Designing a minibinder against a HicB family antitoxin

The target is a type II toxin-antitoxin system HicB family antitoxin from Cyanobacteriota, possibly one domain of the full protein.

Target sequence: MPKNKTLDEKYPHLSRFLDVQGWVEIGQDEYSSSFVRALDPGGLIFEGQNTYATLDDALADLNAGVQAYMEENGI

Starting binder sequence: QEFEFDEDEEILEEDEIFKNKKLSPLIRQLQIARILARMFGPKDYSIKFEQISDNTYSFTLEDKKGRKIKFTAKVN

Predicted complex (target, then binder):
């Protein structure tokens, strides 16, 4: 089994977002066709694409999206 | 209709999960959750499972630090 990096190592901004700010959703549901979404108590702050080729692509998109949000909001 | 088993703790590779169209949506999301739980590290975590509607299921992965990931699976 290949050795995997931790969330902190691969996706540091996603890890910090989950630790101090909000949560994520994975998978389409009744109200959204996006595969990944990030939220905080104020609502939806990032919505990704409907499909990704790999899980790494989806997590990288989340990581970049929450980074931008946190930088814009001084978090 | 055979069910299984708690036997195989085998986790599929990430590429297989996304490429394998024969996986049920619920199994796919469970496998993704197992990958992400391992990325949290060897810590205790909890999983809460619920049915949201006739064809939609949800479960939430939460670690001891309170980091939360909610998974949704739509089945036909």
């Amino acid at each position: 089994m290949p050795k995997n990096k931790t969330l902190d190592e691969k996706y540091p901004h996603l890890s910090r977002f989950l630790d101090v700010q909000g949560w994520v959703e994975i998978g389409q549901d009744e109200y959204s066709s996006s595969f990944v979404r990030a939220l905080d108590p104020g609502g939806l702050i990032f919505e990704g694409q409907n499909t990704y080729a790999t899980l790494d692509d989806a997590l990288a998109d989340l990581n970049a999206g929450v980074q931008a949000y946190m930088e814009e909001n001084g978090i | 209709q055979e069910f299984e088993f708690d036997e195989d703790e085998e986790i599929l590779e990430e590429d297989e999960i996304f490429k394998n169209k024969k996986l049920s949506p619920l199994i796919r999301q469970l496998q993704i959750a197992r990958i992400l739980a391992r990325m949290f590290g060897p810590k205790d975590y909890s999983i809460k499972f619920e049915q949201i509607s006739d064809n939609t299921y949800s479960f939430t992965l939460e670690d001891k630090k309170g980091r939360k990931i909610k998974f949704t699976a739509k089945v036909n």

Structures and binding changes alike come from computational models of the interface, not from measurement.

1. The first variant combines E13N, S53A and R67→W. In the binder, E13 (a loop) and S53 (strand 1) have no steady contact with the target. R67, on strand 3, forms a salt bridge with target D8, hydrogen-bonds to S15 and packs against L18 and D19. The variant's engagement with the target likely fades, and by a large margin, so the starting design remains the best so far. The model gives no reliable placement for the new side chains. Tryptophan is bulky and uncharged, so it cannot replace the salt bridge to D8; that may contribute, though three mutations changed together.

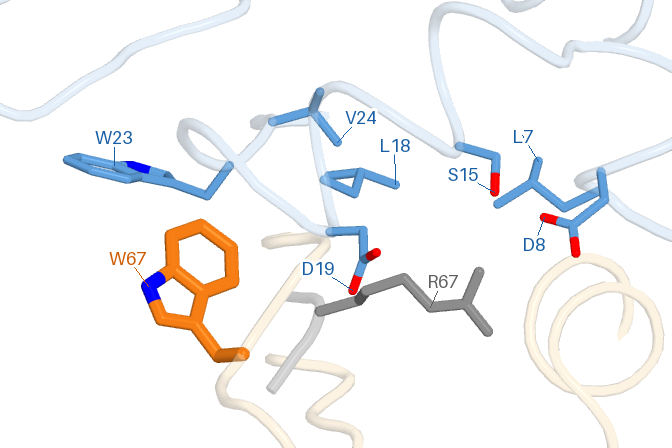
R67→W on the binder, laid onto the earlier design's pose, near target residues D8, S15, L18 and D19, with the old side chain gray, the new one orange and the target blue. Here and below, any dashes link polar atoms that lie close in one sampled model; a bond that most other predictions lack is treated as absent in the text.

2. The next variant carries F18→Y, R38→H and I69→V. F18, on helix 1, packs against target F35, Y52, T54 and L55. R38, on helix 2, only grazes N4, while I69, on strand 3, packs against L18, V24 and I26. It is through these three mutations that the binder is modified, and its predicted affinity for the target falls; the best design so far is unchanged. Y18 keeps the old contacts, adds A53 and hydrogen-bonds to the backbone of Y52, and V69 touches the same residues as before. H38 makes no steady contact. The contacts do not explain the loss.

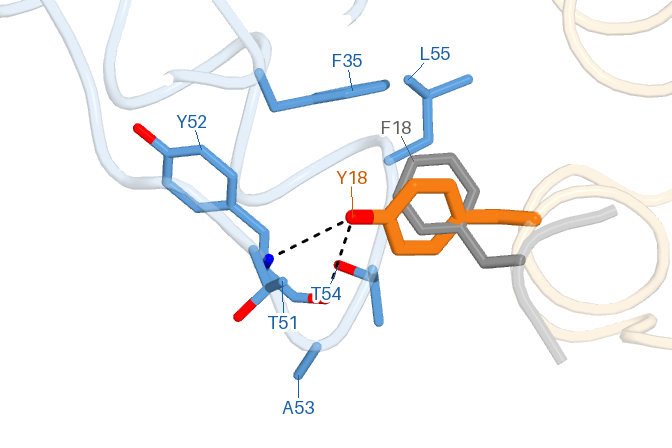
F18→Y on the binder, beside target residues F35, Y52, A53, T54 and L55.

3. Here M39→F, I69→S and K74→I are combined. M39, on helix 2, pairs backbone to backbone with target L7 and packs against L7, Y11 and L59. I69 packs against L18, V24 and I26, and K74, near the end of strand 3, lies against D29. Applied to this binder, the trio is predicted to yield a much looser binder of the target, and it is not carried forward. No dependable pose is available for the new residues. Serine is small and polar, so S69 probably fills the nonpolar surface around L18, V24 and I26 poorly, but its share of the loss cannot be isolated.

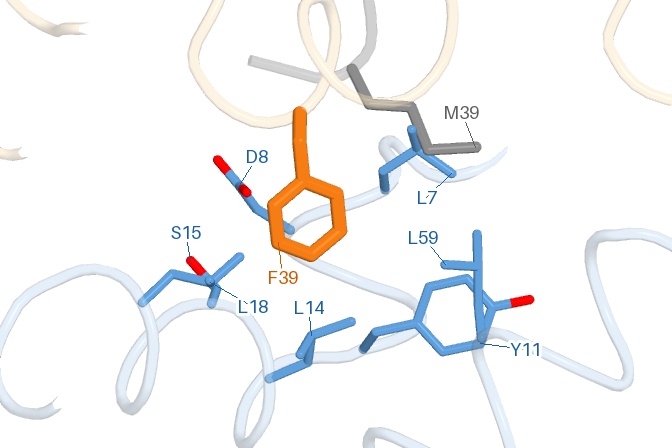
M39→F on the binder, beside target residues L7, Y11, L18 and L59.

4. This variant has I32→F, F40→Q and K70→Q. On helix 2, I32 packs against target F35 and L55, and F40 against L7. K70, on strand 3, hydrogen-bonds through its backbone to V24 and I26 while its side chain lies against E25. The variant is annotated as strongly affinity-lowering, by prediction, and the best design so far stands. The new contacts cannot be read with confidence. Q70 lacks the positive charge that suits neighboring E25, and Q40 is more polar than the phenylalanine facing L7; either change could matter.

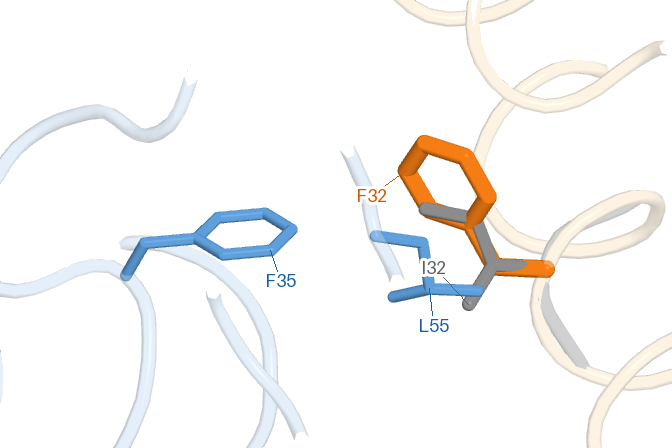
I32→F on the binder, beside target residues F35 and L55.

5. Now L36→W, R38→M and S53→N are made together. L36, on helix 2, packs against target L59. R38, on the same helix, only brushes N4, and S53, on strand 1, has no steady partner. Carrying these mutations, the binder is expected to bind far worse than the best design so far, which is kept. The new side chains have no trustworthy placement. The likeliest inference concerns size: tryptophan is much larger than the leucine it replaces against L59, and may not fit there.

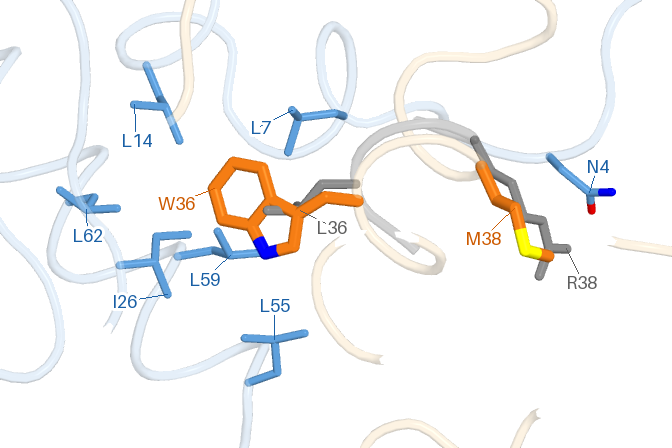
L36→W and R38→M on the binder, near target residues N4, L7, L55 and L59.

6. The mutations are E13→W, F18→V and K70→R. E13 makes no steady contact, F18 packs against target F35, Y52, T54 and L55, and K70 combines its backbone bonds to V24 and I26 with packing against E25. The variant's engagement with the target likely fades, so the best design so far does not change. V18 still reaches Y52, T54 and L55 but loses F35. R70 keeps the backbone bonds and gains a salt bridge with E25, while W13 touches nothing steadily. Valine's smaller, non-aromatic side chain probably covers less of the target, and the added salt bridge does not offset the overall loss.

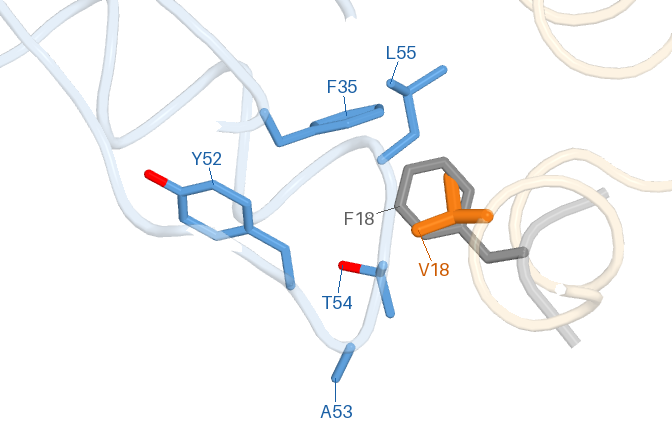
F18→V on the binder, beside target residues F35, Y52, T54 and L55.

7. This variant joins E13→Q, I35→T and F40→Y. E13 has no steady contact. I35 and F40 both sit on helix 2, the first packing against target L55 and the second against L7. It is through this trio that the binder is modified, and its predicted affinity for the target falls sharply; the mutations are dropped. The model does not place the new residues reliably. Threonine is smaller and more polar than isoleucine, so a weaker nonpolar contact with L55 is a reasonable suspicion, not an isolated cause.

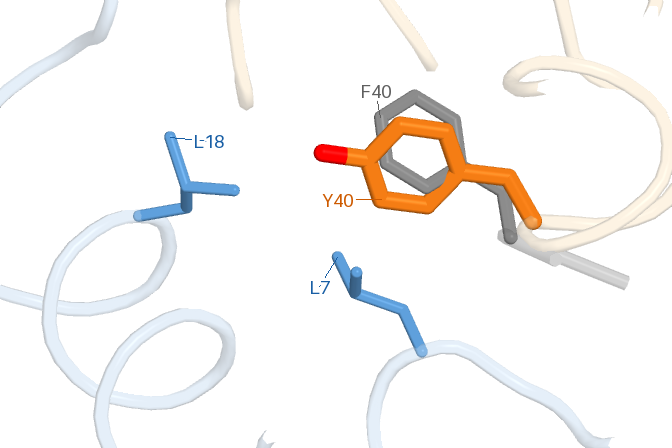
F40→Y on the binder, beside target residues L7 and L18.

8. F18→I, R67→F and K68→I come next. F18 packs against target F35, Y52, T54 and L55. R67 bridges to D8, hydrogen-bonds to S15 and packs against L18 and D19. Its neighbor on strand 3, K68, bonds through its backbone to the backbone of V24. The combination is predicted to yield a far looser binder of the target, leaving the best design so far in place. The new contacts are too uncertain to describe. The variant gives up two positive charges on strand 3, including the one that pairs with D8, which may weaken its hold on this acidic patch.

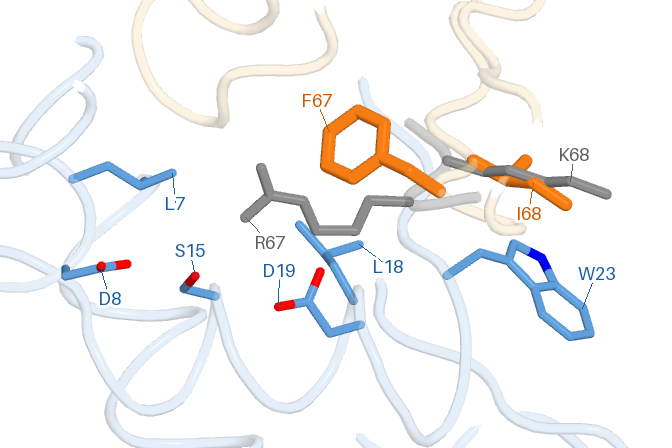
R67→F and K68→I on the binder, near target residues D8, S15, L18, D19 and W23.

9. The variant carries I35→M, K65→L and K68→Q. I35 packs against target L55 from helix 2, K65 lies in a loop and just reaches D19, and K68 makes a backbone bond to V24. It is annotated as strongly affinity-lowering, again by prediction, and is set aside. No new contact can be assigned with confidence. Both lysine replacements remove positive charge on the side of the binder that faces D8 and D19, a plausible but unproven contributor.

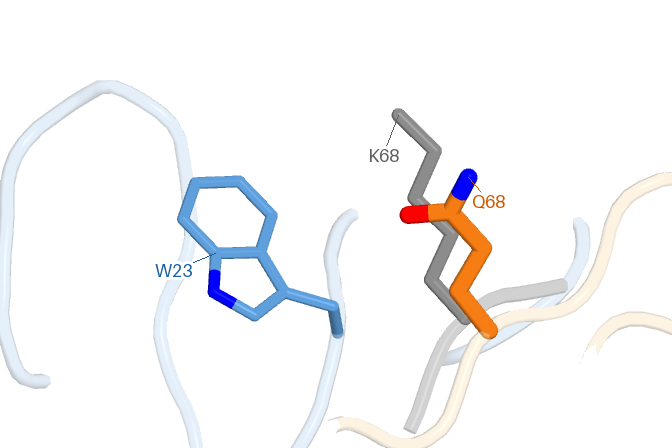
K68→Q on the binder, beside target residue W23.

10. Here D15→R, F18→Y and I69→L are tested together. D15, on helix 1, lightly touches target T54. F18 packs against F35, Y52, T54 and L55, and I69 against L18, V24 and I26. Carrying these mutations, the binder is expected to bind far worse than the best design so far, which is retained. The model offers no reliable pose for the replacements. D15→R reverses a charge, but the contacts cannot show whether that, the tyrosine or the leucine is responsible.

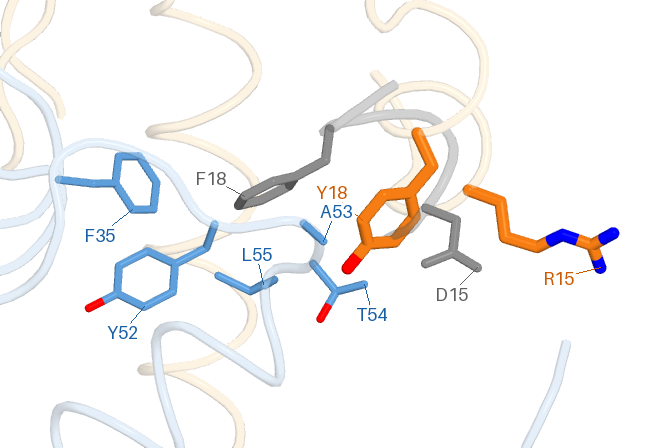
F18→Y and D15→R on the binder, laid onto the earlier design's pose, near target residues F35, Y52, T54 and L55.

11. This variant has L36→P, M39→F and K68→L. L36 packs against target L59. M39 bonds backbone to backbone with L7 and packs against L7, Y11 and L59, and K68 pairs through its backbone with V24. The variant's engagement with the target likely fades, and heavily, so nothing is carried forward. Its new contacts are unresolved. Proline tends to disrupt a helix when placed within it, so L36→P probably disturbs helix 2, which carries several contact residues.

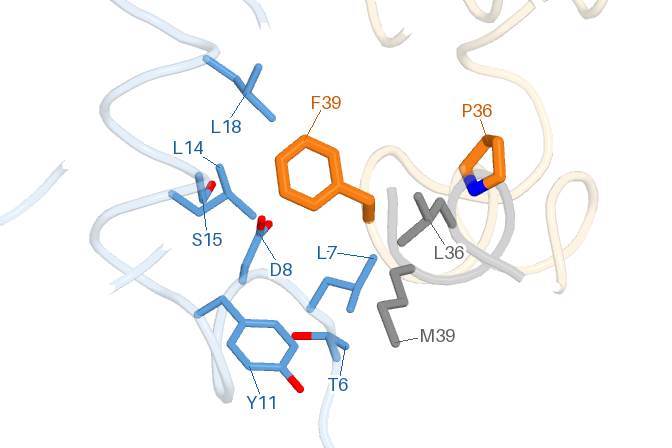
M39→F and L36→P on the binder, near target residues L7, Y11, S15 and L18.

12. Q29→I, F40→M and K74→L are combined. Q29, on helix 2, hydrogen-bonds to the backbone of target I26, F40 packs against L7, and K74 lies against D29. It is through these mutations that the binder is modified, and its predicted affinity for the target rises; this variant becomes the best design so far. I29 swaps the hydrogen bond for packing against I26, M40 only skims L7, and L74 reaches both Q28 and D29. The wider contact of L74 may help, though no single mutation can be credited.

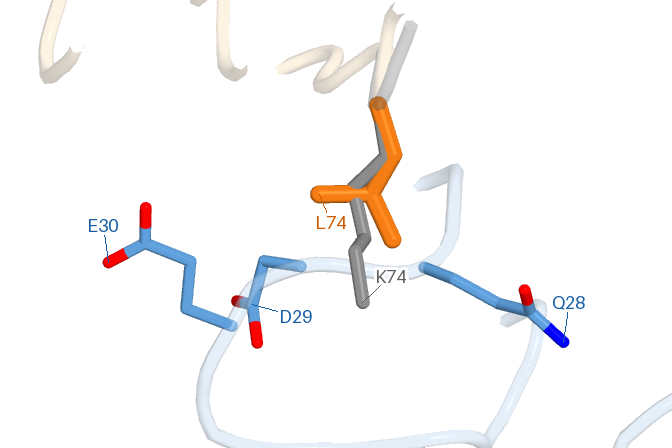
K74→L on the binder, beside target residues Q28, D29 and E30.

13. Building on that design, the next variant has R38→A, M40→L and A73→L. R38 makes no steady contact, M40 skims target L7, and A73, on strand 3, lightly meets Q28. Applied to this binder, the trio is predicted to yield a looser binder of the target, and the best design so far stays. A38 still touches nothing, while L40 and L73 make the same faint contacts as before. Elsewhere, K68 loses its backbone bond to V24. That lost bond may be part of the reason, but which mutation causes it is unclear.

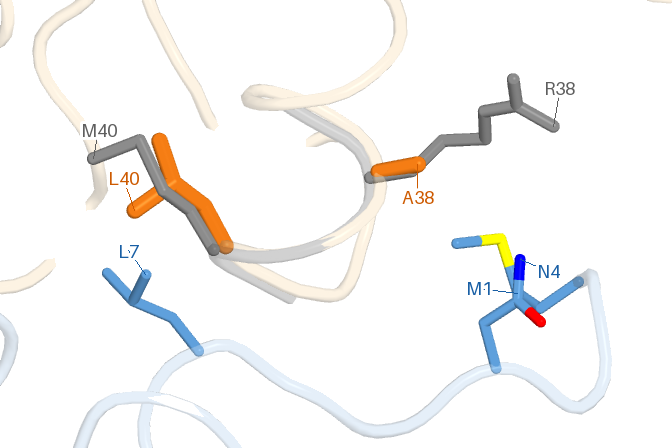
M40→L and R38→A on the binder, near target residues M1, N4 and L7.

14. E14→L, R67→K and K68→Y follow. E14, on helix 1, packs against target L55. R67 bridges to D8, hydrogen-bonds to S15 and packs against L18 and D19, and K68 makes its backbone bond to V24. The variant is annotated, by prediction, as strongly affinity-lowering, and is not kept. K67 holds D8 and S15 and adds a salt bridge with D19, and L14 still meets L55. Y68, however, packs against W23 without the bond to V24, and I35, L36 and M39 lose contacts with L55, L59 and Y11 respectively. The loss of helix 2 packing is the likeliest reason.

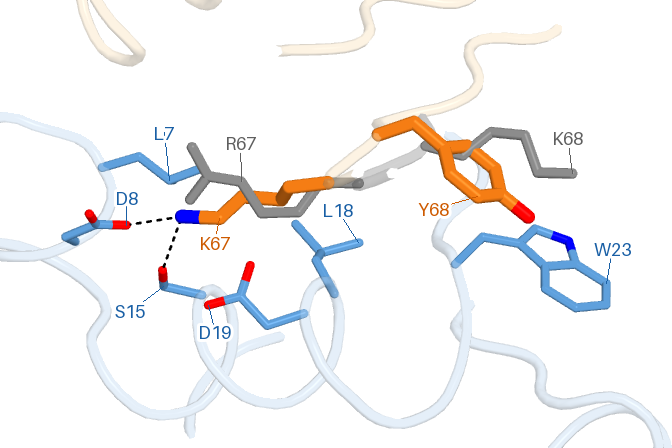
R67→K and K68→Y on the binder, near target residues D8, S15, L18, D19 and W23.

15. The mutations now are E13→D, I29→T and T72→I. E13 has no steady contact, I29 packs against target I26, and T72, on strand 3, bonds through its backbone to I26 and packs against Q28 and D29. Carrying them, the binder is expected to bind better than the best design so far, and it takes that place. D13 and T29 make no steady contact. I72 keeps the backbone bond and packs against G27 and D29. Isoleucine's larger nonpolar surface may help, but the contacts alone do not account for the gain.

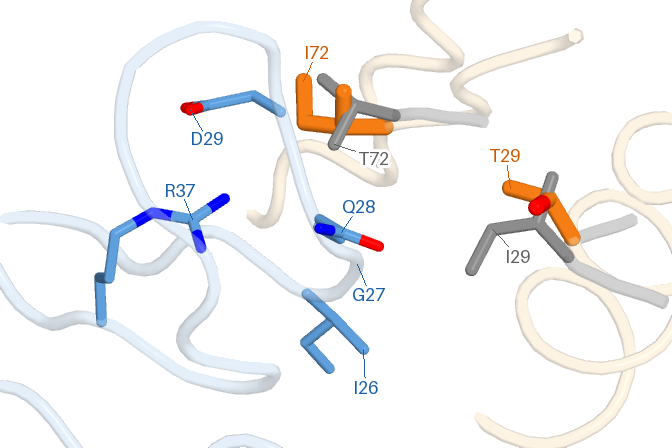
T72→I and I29→T on the binder, near target residues I26, G27, Q28 and D29.

16. This variant carries M39→E, F71→I and I72→H. M39 bonds by backbone to target L7 and packs against L7, Y11 and L59. F71, on strand 3, packs against I26, and I72 combines its backbone bond to I26 with packing against G27 and D29. The variant's engagement with the target likely fades, so the previous design is kept. E39 retains the backbone bond and gains a salt bridge with K10, but loses its nonpolar packing and sits near D56, which is also negative. I71 still meets I26, and H72 hydrogen-bonds to D29. The charge at position 39 is a probable weakness.

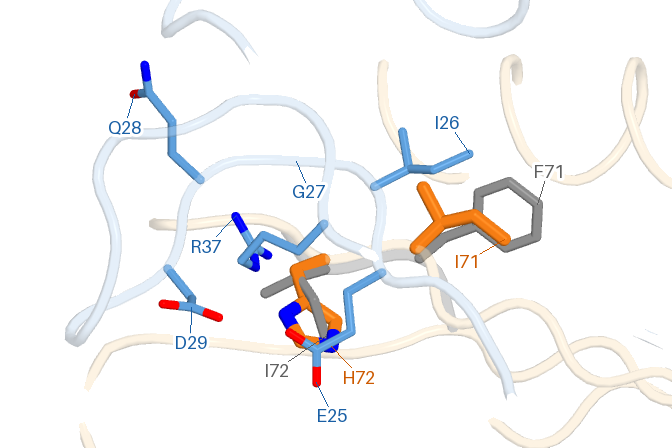
I72→H and F71→I on the binder, near target residues E25, I26, G27 and D29.

17. T29→Q, P42→I and F71→V are made together. T29 and P42, the latter in a loop, have no steady contact, and F71 packs against target I26. It is through these mutations that the binder is modified, and its predicted affinity for the target rises; the variant is now the best design so far. Q29 hydrogen-bonds to the backbone of I26, V71 still packs there, and I42 touches nothing. Some packing by I69, K70 and I72 is lost. The regained hydrogen bond may help, but the contacts as a whole do not explain the gain.

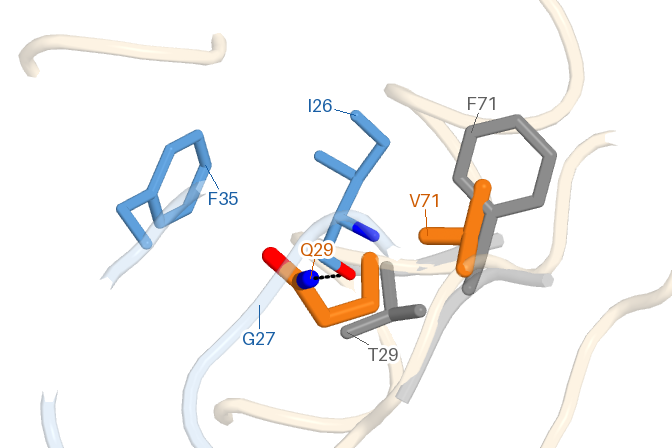
T29→Q and F71→V on the binder, near target residues I26, G27 and F35.

18. Next come F18→H, M39→L and R67→Y. F18 packs against target F35, Y52, A53, T54 and L55. M39 bonds to L7 and packs against L7, Y11 and L59, and R67 bridges to D8, bonds to S15 and packs against L18 and D19. Applied to this binder, they are predicted to yield a binder about equivalent to the best design so far, which stays. H18 only grazes A53, L39 keeps just its backbone bond, and Y67 loses the salt bridge but keeps its other contacts. K68 now packs against W23 and I72 against E25, which may partly compensate.

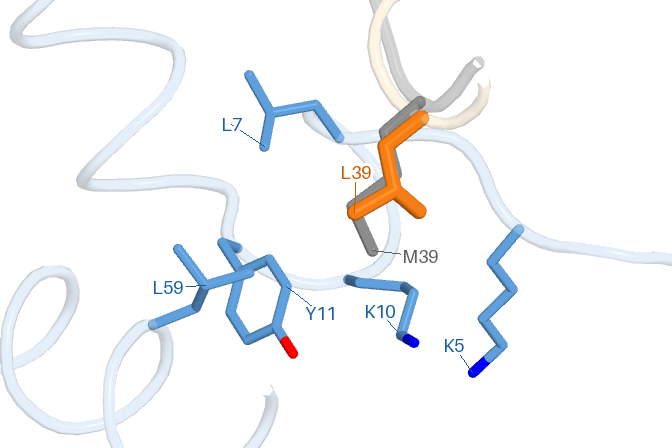
M39→L on the binder, beside target residues L7, K10, Y11 and L59.

19. The last variant has L12→E, Q29→M and R67→K. L12, in a loop, makes no steady contact, Q29 hydrogen-bonds to the backbone of target I26, and R67 holds D8, S15, L18 and D19. The variant is annotated as roughly affinity-preserving, by prediction, so the best design so far is not replaced. E12 touches nothing, M29 packs against I26 and F35, and K67 bridges to both D8 and D19. V71 loses I26 while I69 regains it. Lysine keeps the positive charge this acidic patch favors, a likely reason the change is tolerated.

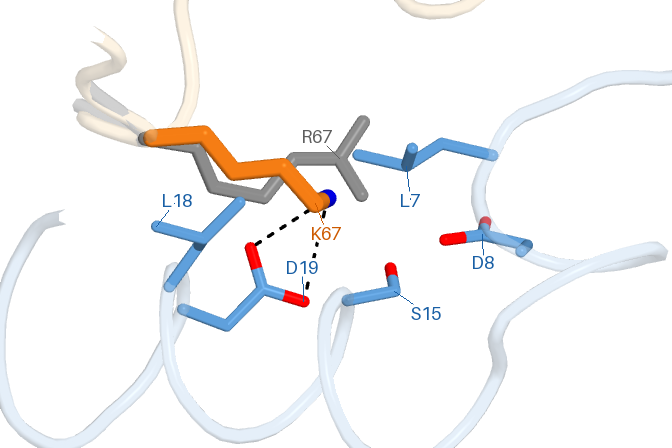
R67→K on the binder, beside target residues D8, S15, L18 and D19.

The best design overall is the variant from paragraph 17, predicted to bind far better than the starting design. It differs from the start by E13→D, F40→M, P42→I, F71→V, T72→I and K74→L.

Final binder sequence: QEFEFDEDEEILDEDEIFKNKKLSPLIRQLQIARILARMMGIKDYSIKFEQISDNTYSFTLEDKKGRKIKVIALVN

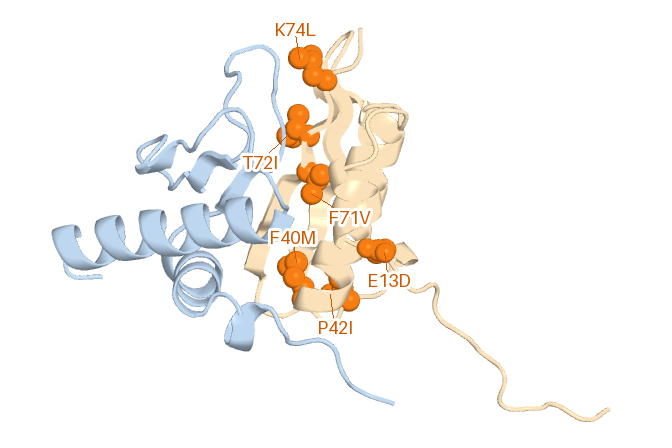
The whole final complex, with the target pale blue, the binder pale orange and the side chains that differ from the start shown as orange spheres.

What this target wants from a binder

The predictions favor a nonpolar face on the binder's helices. I32 and I35 pack against target L55, L36 against L59, and M39 against L7, Y11 and L59. Every variant that changes I32, I35 or L36 is predicted to do far worse, though always with other mutations alongside. At M39, phenylalanine appears only in much weaker variants and glutamate in a weaker one, while leucine is tolerated in one combination. F18 covers a broad patch from F35 to L55. Tyrosine, valine and isoleucine there all accompany losses, yet histidine appears in a variant that holds steady, so the aromatic contact looks useful but not indispensable.

On strand 3, a positive charge at position 67 suits target D8 and D19. Lysine can stand in for arginine in one setting but not in another, and tyrosine is tolerated once; tryptophan and phenylalanine appear only in much weaker variants. K68, I69 and K70 are best left alone, since every variant that changes them is predicted to be worse. Their backbone bonds and packing run along W23, V24, E25 and I26.

The end of that strand leaves more room for improvement. V71, I72 and L74 all arrive in improved variants and give it a nonpolar edge against I26 and the loop from G27 to E30. Shape still matters: isoleucine at 74 and histidine at 72 occur in weaker variants. Position 29 is permissive, with glutamine, isoleucine, threonine and methionine all found in variants that improve or hold steady.

What to avoid, on these predictions, is proline or tryptophan at position 36, a negative charge at 39, and polar replacements at 35 or 69. Because mutations were always made in groups, these are leanings rather than proven rules, and single changes would be the way to test them.